User: What chemical problem does this site on the Roseobacteraceae YbdD/YjiX family protein pose for an antibody Fv?

Target: MASGPISSACMASDRRARSRALCGCIQAAADQTLSRSEQRRAVAFYKDPHSAQEIRQSDRERDERFWKAYRAYGDRAERLCR

Starting design: VH: QVQLQQSGPGLVKPSGTLSLTCAVSGASITSDSYLSWVRQSPGRGLEWIGGIRHTGRASYSPSLKSRVTMSVDQPKNQFSLHLTSVTAADTAVYYCARYEGWSVYWGQGTLVTVSS VL: DIQLTQSPSSLSVSVGDRVTITCRASQAIINFLAWYQQKPGKAPKLLLYAASNLQSGVPSRFSGSGSGTDFTLTISSLQPEDFATYYCQHFLGGGFFGGGTKVEIK

Modelled complex:
Amino acid sequence: MASGPISSACMASDRRARSRALCGCIQAAADQTLSRSEQRRAVAFYKDPHSAQEIRQSDRERDERFWKAYRAYGDRAERLCR
Amino acid sequence: QVQLQQSGPGLVKPSGTLSLTCAVSGASITSDSYLSWVRQSPGRGLEWIGGIRHTGRASYSPSLKSRVTMSVDQPKNQFSLHLTSVTAADTAVYYCARYEGWSVYWGQGTLVTVSS
Amino acid sequence: DIQLTQSPSSLSVSVGDRVTITCRASQAIINFLAWYQQKPGKAPKLLLYAASNLQSGVPSRFSGSGSGTDFTLTISSLQPEDFATYYCQHFLGGGFFGGGTKVEIK
């Protein structure tokens, strides 16, 4: 099971449908697509889902790069963790 | 308990400006708050208009972006919606919403009719 | 933009039926999806957040599943108070809603 910021946030959530297998799988997808610092930014989305719009509206190069990587993470997680 | 009270005119002439205000009580608008407007017209369901943070940083639906502005007045604990150049297609019930993370509080809704 | 397609647009069902509503995103949204219940003349009420988490005060007959692009809301045994319209909403770039599913008495 992969461990890191994504799996830690996943396991800390108070959800009936969560499992160690799912949380580890989405962490593995994050390890393939996001740097560790980008993974920490992604945890902020989990707590405050509206912050994604703020990053999409930003014209800073770092935010544009992050958004692109974040979409790749979503696509990878969908493929790996069906 | 957190409450959102909407105010503003319910009738707007075509080509005019729709203006609504949402007053928040029971909690302050903070840096963690996301403040949003949503509308609902017959046969179209719920439509996100936009959202704004306490700083005034806003994002808007692409279909409305050219005609919409939002603002926040943090000292008055209020936020507002302005939609210009309205047509009959803008007739809808307008809701304000305050998110804290995933938790959401809604205003009572305001029917705005665009009619000559 | 990420589009949400809900199906079906309406259901005619009886008390006690199992109800399944789907929401499909045009691009992966991981689990950044919420489900709402709305009754006529009222603001929407949050049922589920992050695809599968039950909001406080929502009965356990409601459940959610899915990740990525395909999401499902299930009512295991429909009660009279569950006749309403249900919406999904995503939070990855705009807060867009699905078209809604009206659940009506048969």
């Amino acid at each position: 099971m992969a461990s890191g910021p994504i799996s830690s946030a996943c396991m800390a959530s108070d959800r009936r449908a969560r499992s160690r297998a799912l949380c580890g799988c989405i962490q593995a997808a994050a390890d393939q697509t996001l740097s560790r610092s980008e993974q920490r930014r992604a945890v902020a989305f989990y707590k405050d889902p509206h912050s994604a719009q703020e990053i999409r509206q930003s014209d800073r190069e770092r935010d544009e790069r992050f958004w692109k990587a974040y979409r790749a993470y979503g696509d990878r997680a969908e493929r790996l963790c069906r | 308990q957190v409450q959102l009270q909407q105010s503003g005119p319910g009738l707007v002439k075509p080509s005019g400006t729709l203006s609504l205000t949402c007053a928040v009580s029971g909690a302050s608008i903070t840096s963690d708050s996301y403040l949003s407007w949503v509308r609902q017209s017959p046969g179209r369901g719920l439509e996100w208009i936009g959202g704004i943070r306490h700083t005034g940083r806003a994002s808007y639906s692409p279909s409305l972006k050219s005609r919409v502005t939002m603002s926040v007045d943090q000292p008055k604990n209020q936020f507002s919606l302005h939609l210009t150049s309205v047509t009959a297609a803008d007739t809808a019930v307008y809701y304000c919403a305050r998110y804290e993370g995933w938790s959401v509080y809604w205003g009572q809704g305001t029917l705005v009719t665009v009619s000559s | 933009d990420i589009q949400l397609t809900q199906s079906p647009s309406s259901l005619s069902v009886s008390v006690g039926d199992r109800v399944t509503i789907t929401c499909r995103a045009s691009q992966a949204i991981i689990n950044f999806l919420a489900w709402y219940q709305q009754k006529p003349g009222k603001a929407p009420k949050l049922l589920l957040y992050a695809a599968s988490n039950l909001q406080s005060g929502v009965p356990s007959r409601f459940s959610g599943s899915g990740s990525g692009t395909d999401f499902t809301l299930t009512i295991s045994s429909l009660q009279p108070e569950d006749f309403a319209t249900y919406y999904c909403q995503h939070f990855l770039g705009g807060g867009f809603f699905g078209g809604g599913t009206k659940v009506e008495i048969k």

Model: The largely helical site mixes aromatic rings with acidic and basic side chains, so a binder must cover nonpolar surface while satisfying nearby charges. Every structure and effect here comes from comparing computed models, not from measurement. Numbering is sequential along each chain; binder residues are marked VH or VL, and the rest are the target's.

User: What do VH Y34D, VL A28S and VL L92E do together?

Model: This mutant is predicted to bind worse, so the starting design stays. Originally, VH Y34 rests against H50 and hydrogen-bonds to Q53, VL A28 grazes D75 and E78, and VL L92 meets W67. The mutant has no reliable pose. Placing carboxylates beside rings may be costly, but no mutation is isolated.

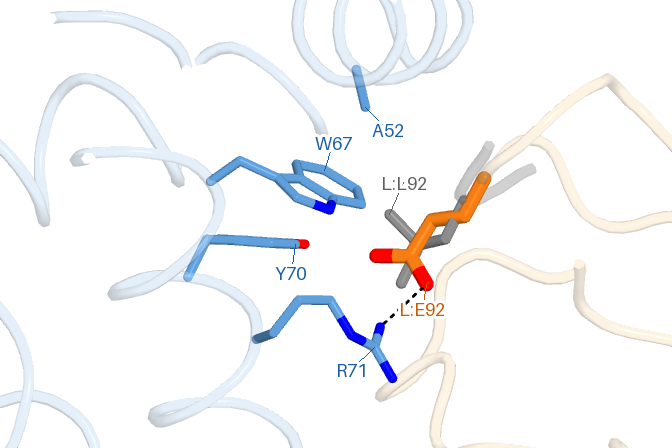
VL L92E near W67 and Y70, with the old side chain gray, the new one orange and target residues blue. Dashes in these pictures mark polar contacts in a single prediction; a bond that most other predictions lack is treated as absent in the text.

User: What about VL N31R?

Model: It is predicted to improve binding and becomes the running best. The asparagine only brushes Y46, whereas arginine forms a salt bridge with D14 and lies against L22. VL N53 also gains a hydrogen bond to the S13 backbone. Arginine's length and charge probably let it engage a loop that asparagine cannot reach.

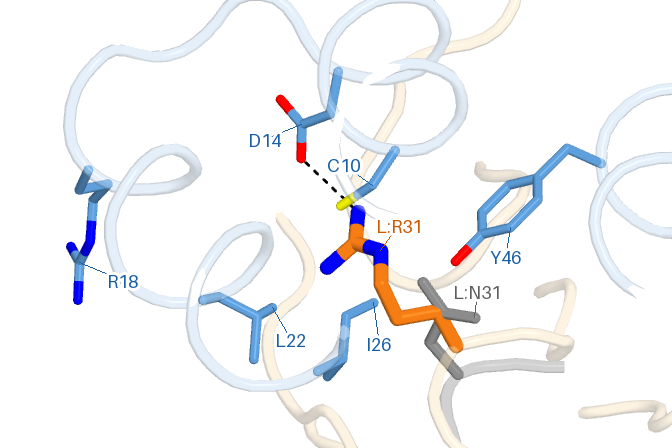
VL N31R with target D14, L22 and Y46.

User: And VL I30L?

Model: The mutant is predicted to bind more weakly and is dropped. In the running best, isoleucine contacts Y73 and G74. Leucine keeps both and adds Y70, while VH S59 gains a hydrogen bond to Q57. These contacts do not explain the decline.

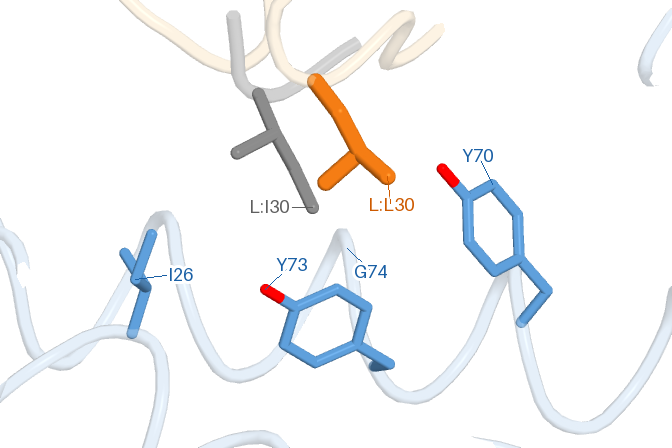
VL I30L with target Y70, Y73 and G74.

User: How do VH W102Y, VL I30Y and VL L92Y fare?

Model: They are predicted to impair binding greatly and are discarded. In the running best, VH W102 hydrogen-bonds to the Y46 backbone and covers P49, VL I30 meets Y73 and G74, and VL L92 touches W67 and Y70 while its backbone bonds to R56. The mutant cannot be placed confidently. Tyrosines may crowd the aliphatic positions or miss the indole's hydrogen bond.

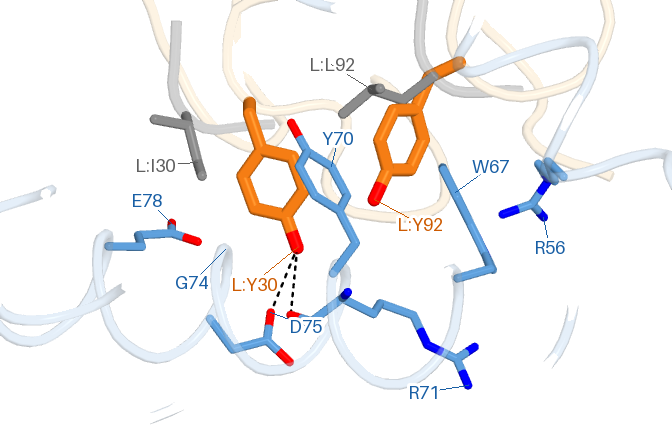
VL L92Y and VL I30Y with target W67, Y70 and G74.

User: What happens with VH R53S?

Model: It is predicted to bind far worse, so arginine stays. That arginine forms salt bridges with D48 and E54 and also leans on E54. The serine mutant's pose is uncertain, but a short, neutral side chain presumably cannot span these acids.

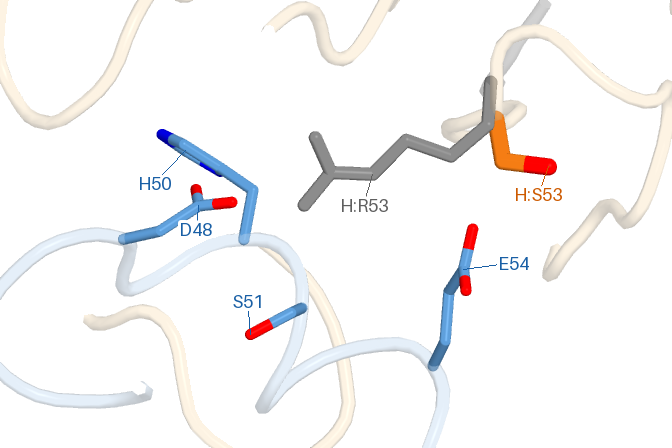
VH R53S with target D48 and E54.

User: What about VH Y99D with VL Q27P and VL I30F?

Model: The set is predicted to be strongly deleterious and is not kept. Beforehand, VH Y99 contacts H50, VL Q27 hydrogen-bonds to R71, and VL I30 sits against Y73 and G74. No dependable pose emerges. Aspartate offers less packing surface, proline lacks glutamine's amide, and phenylalanine adds bulk, so any could contribute.

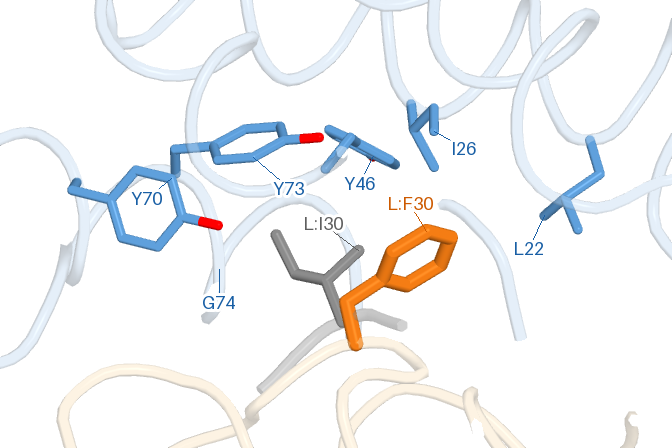
VL I30F with target Y70, Y73 and G74.

User: And VH R53L?

Model: Leucine is predicted to impair binding, leaving the running best unchanged. Its placement is unresolved. It offers nonpolar surface, but cannot reproduce arginine's salt bridges to D48 and E54, which is the likely cost.

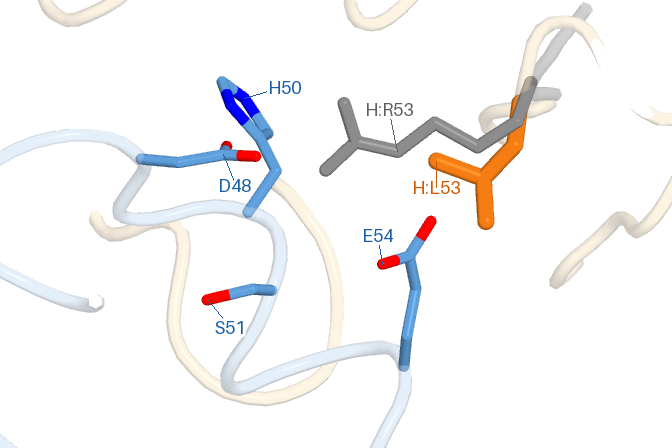
VH R53L laid onto the earlier design's pose, beside target D48 and E54.

User: What does VH R53H do?

Model: It is predicted to bind more weakly and is set aside. Histidine hydrogen-bonds to D48 and nestles against D48, H50 and S51, while VH R57 picks up contact with E54. A mostly neutral ring apparently cannot compensate for the lost salt bridges.

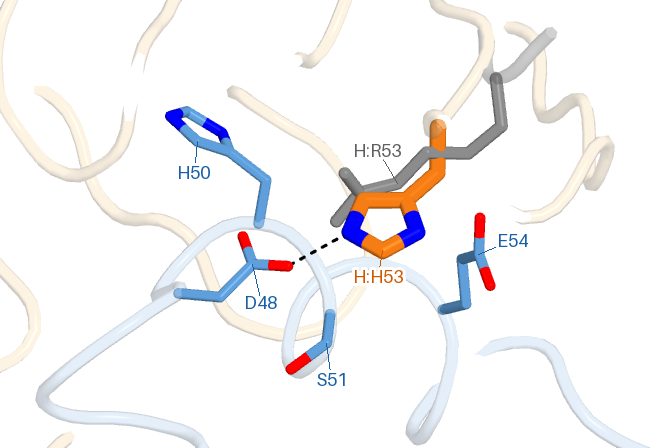
VH R53H with target D48, H50, S51 and E54.

User: How does VH Y34F compare?

Model: It is predicted to be roughly neutral, so tyrosine remains. Phenylalanine preserves the contact with H50 and adds one with E54. This suggests that the hydroxyl contributes little in this background.

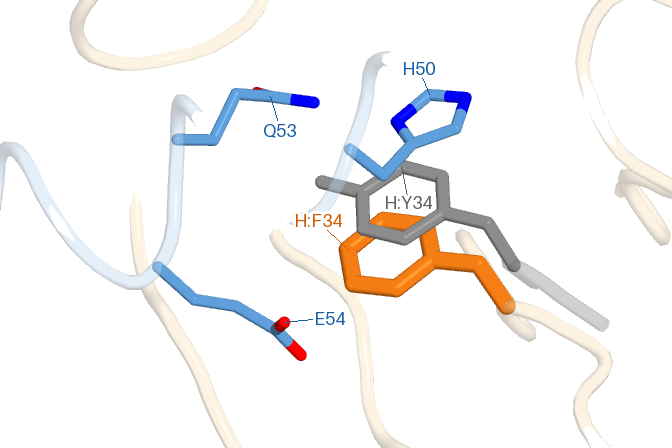
VH Y34F with target H50, Q53 and E54.

User: What about VH R53Y?

Model: This mutant is predicted to bind worse and is dropped. Tyrosine still touches E54, now joined by VH R57, but the salt bridges disappear, as does the bond from the VL L92 backbone to R56. Packing again seems a poor substitute for positive charge.

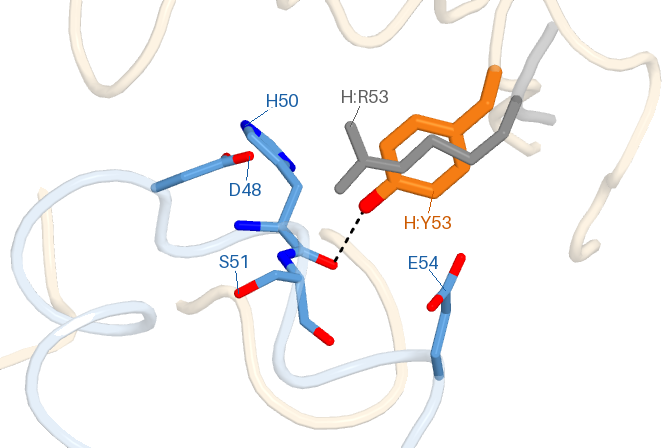
VH R53Y with target D48 and E54.

User: And VL G93D?

Model: It is predicted to bind more tightly and becomes the running best. Glycine scarcely reaches Q53 and R56, whereas aspartate lies against R56 and forms a salt bridge with it. This charge pair appears to outweigh losing the hydrogen bond between R56 and the VL L92 backbone.

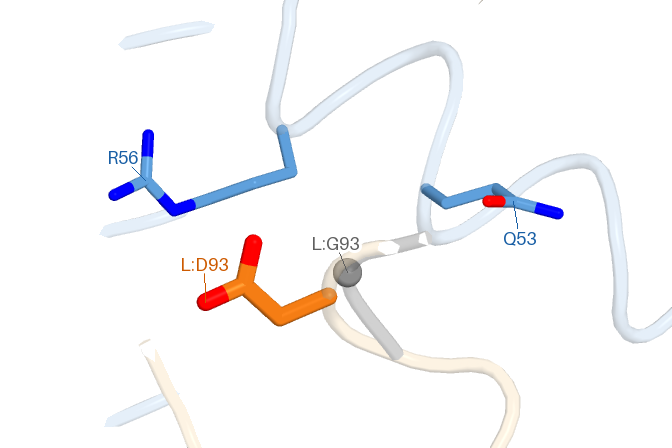
VL G93D with target Q53 and R56.

User: What happens with VL L92F?

Model: It is predicted to be deleterious, so leucine stays. Leucine here contacts Y70; phenylalanine contacts both W67 and Y70, but VH Y34 loses a hydrogen bond to Q53. The larger ring may shift the fit elsewhere.

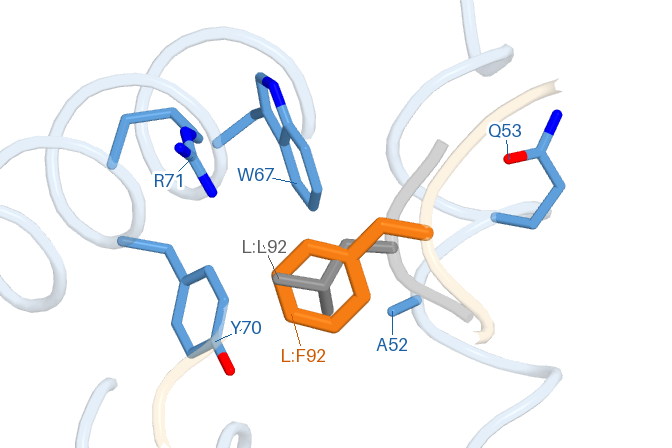
VL L92F with target Q53, W67 and Y70.

User: How do VH Y60L, VL F32M and VL S52I fare?

Model: Together they are predicted to improve binding, and all carry forward. VH L60 keeps its backbone hydrogen bond to Q57. VL M32 retains F45 and Y46 and adds P49. VL I52 trades a backbone hydrogen bond to R16 for packing against S13 and A17. New hydrogen bonds join the VL I30 backbone to Y46, VL N53 to the D14 backbone, and VL T69 to E78. Flexible methionine and nonpolar isoleucine may seat VL more snugly, though the credit cannot be divided.

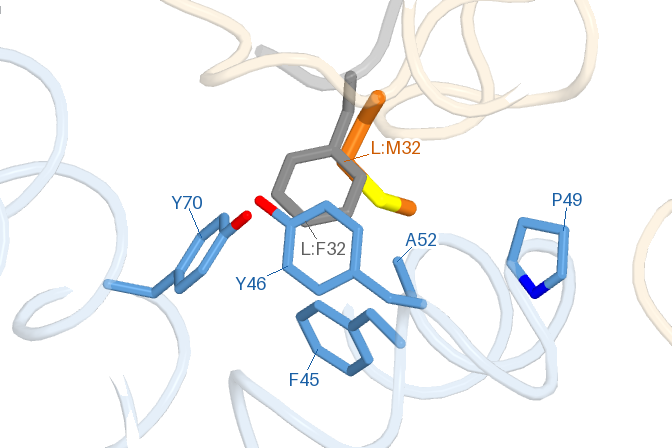
VL F32M with target F45, Y46 and P49.

User: What about VH D32N with VH Y99I?

Model: The pair is predicted to be beneficial and joins the running best. Neither residue at VH 32 makes lasting target contact, and VH I99 meets H50 as tyrosine does. VH R57 now rests on E54 and bonds to its backbone, VH S59 settles against Q53, and VH Y34 loses its Q53 hydrogen bond. A smaller side chain or less negative charge may help neighbours approach, but neither mutation is tested alone.

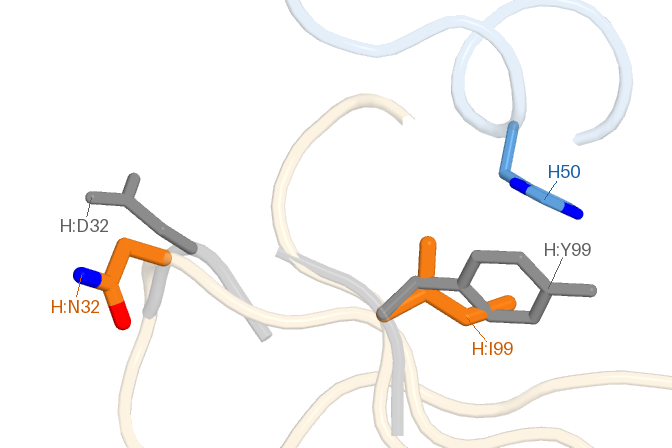
VH Y99I and VH D32N with target H50.

User: And VL A28D, VL F91L and VL L92F?

Model: This mutant is predicted to bind far more weakly and is discarded. In the running best, VL A28 touches G74 and E78, VL F91 covers P49 and H50, and VL L92 meets W67 and Y70. The VL A28 and VL L92 backbones also bond to R71 and Q53, respectively. With no trustworthy mutant pose, repulsion from E78 and disturbed packing are only possibilities.

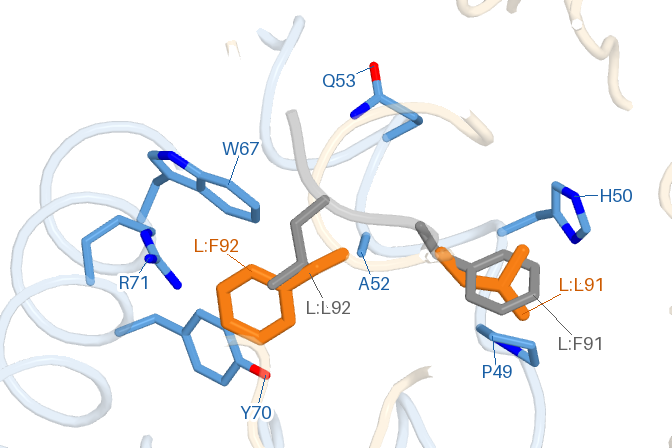
VL L92F and VL F91L laid onto the earlier design's pose, near target P49, H50, W67 and Y70.

User: Which design is best overall?

Model: The one carrying VH D32N, Y60L and Y99I with VL N31R, F32M, S52I and G93D. It is predicted to bind far better than the start, with a confidently modelled interface.

Final design: VH: QVQLQQSGPGLVKPSGTLSLTCAVSGASITSNSYLSWVRQSPGRGLEWIGGIRHTGRASLSPSLKSRVTMSVDQPKNQFSLHLTSVTAADTAVYYCARIEGWSVYWGQGTLVTVSS VL: DIQLTQSPSSLSVSVGDRVTITCRASQAIIRMLAWYQQKPGKAPKLLLYAAINLQSGVPSRFSGSGSGTDFTLTISSLQPEDFATYYCQHFLDGGFFGGGTKVEIK

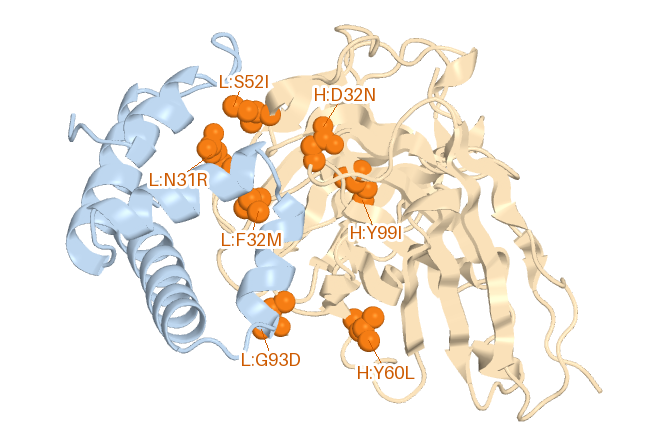
The final complex, with the target pale blue, the binder pale orange and side chains that differ from the start as orange spheres.

User: What does this target want from a binder?

Model: The predictions favor matched charges: arginine at VH 53 for D48 and E54, and aspartate at VL 93 for R56. They also favor arginine at VL 31, although its final partners are C10 and S13 rather than D14, so reach may matter as much as charge.

Aromatic VH Y34, VH W102 and VL F91 cover the region around P49 and H50, alongside VH I99 and VL M32. Those last two, like VL I52, are supported only in combinations. Against the helix running from W67 to G74, the predictions favor aliphatic side chains: isoleucine at VL 30 and leucine at VL 92.

They argue against removing the charge at VH 53, putting a ring at VL 92, or assuming that extra contacts mean tighter binding.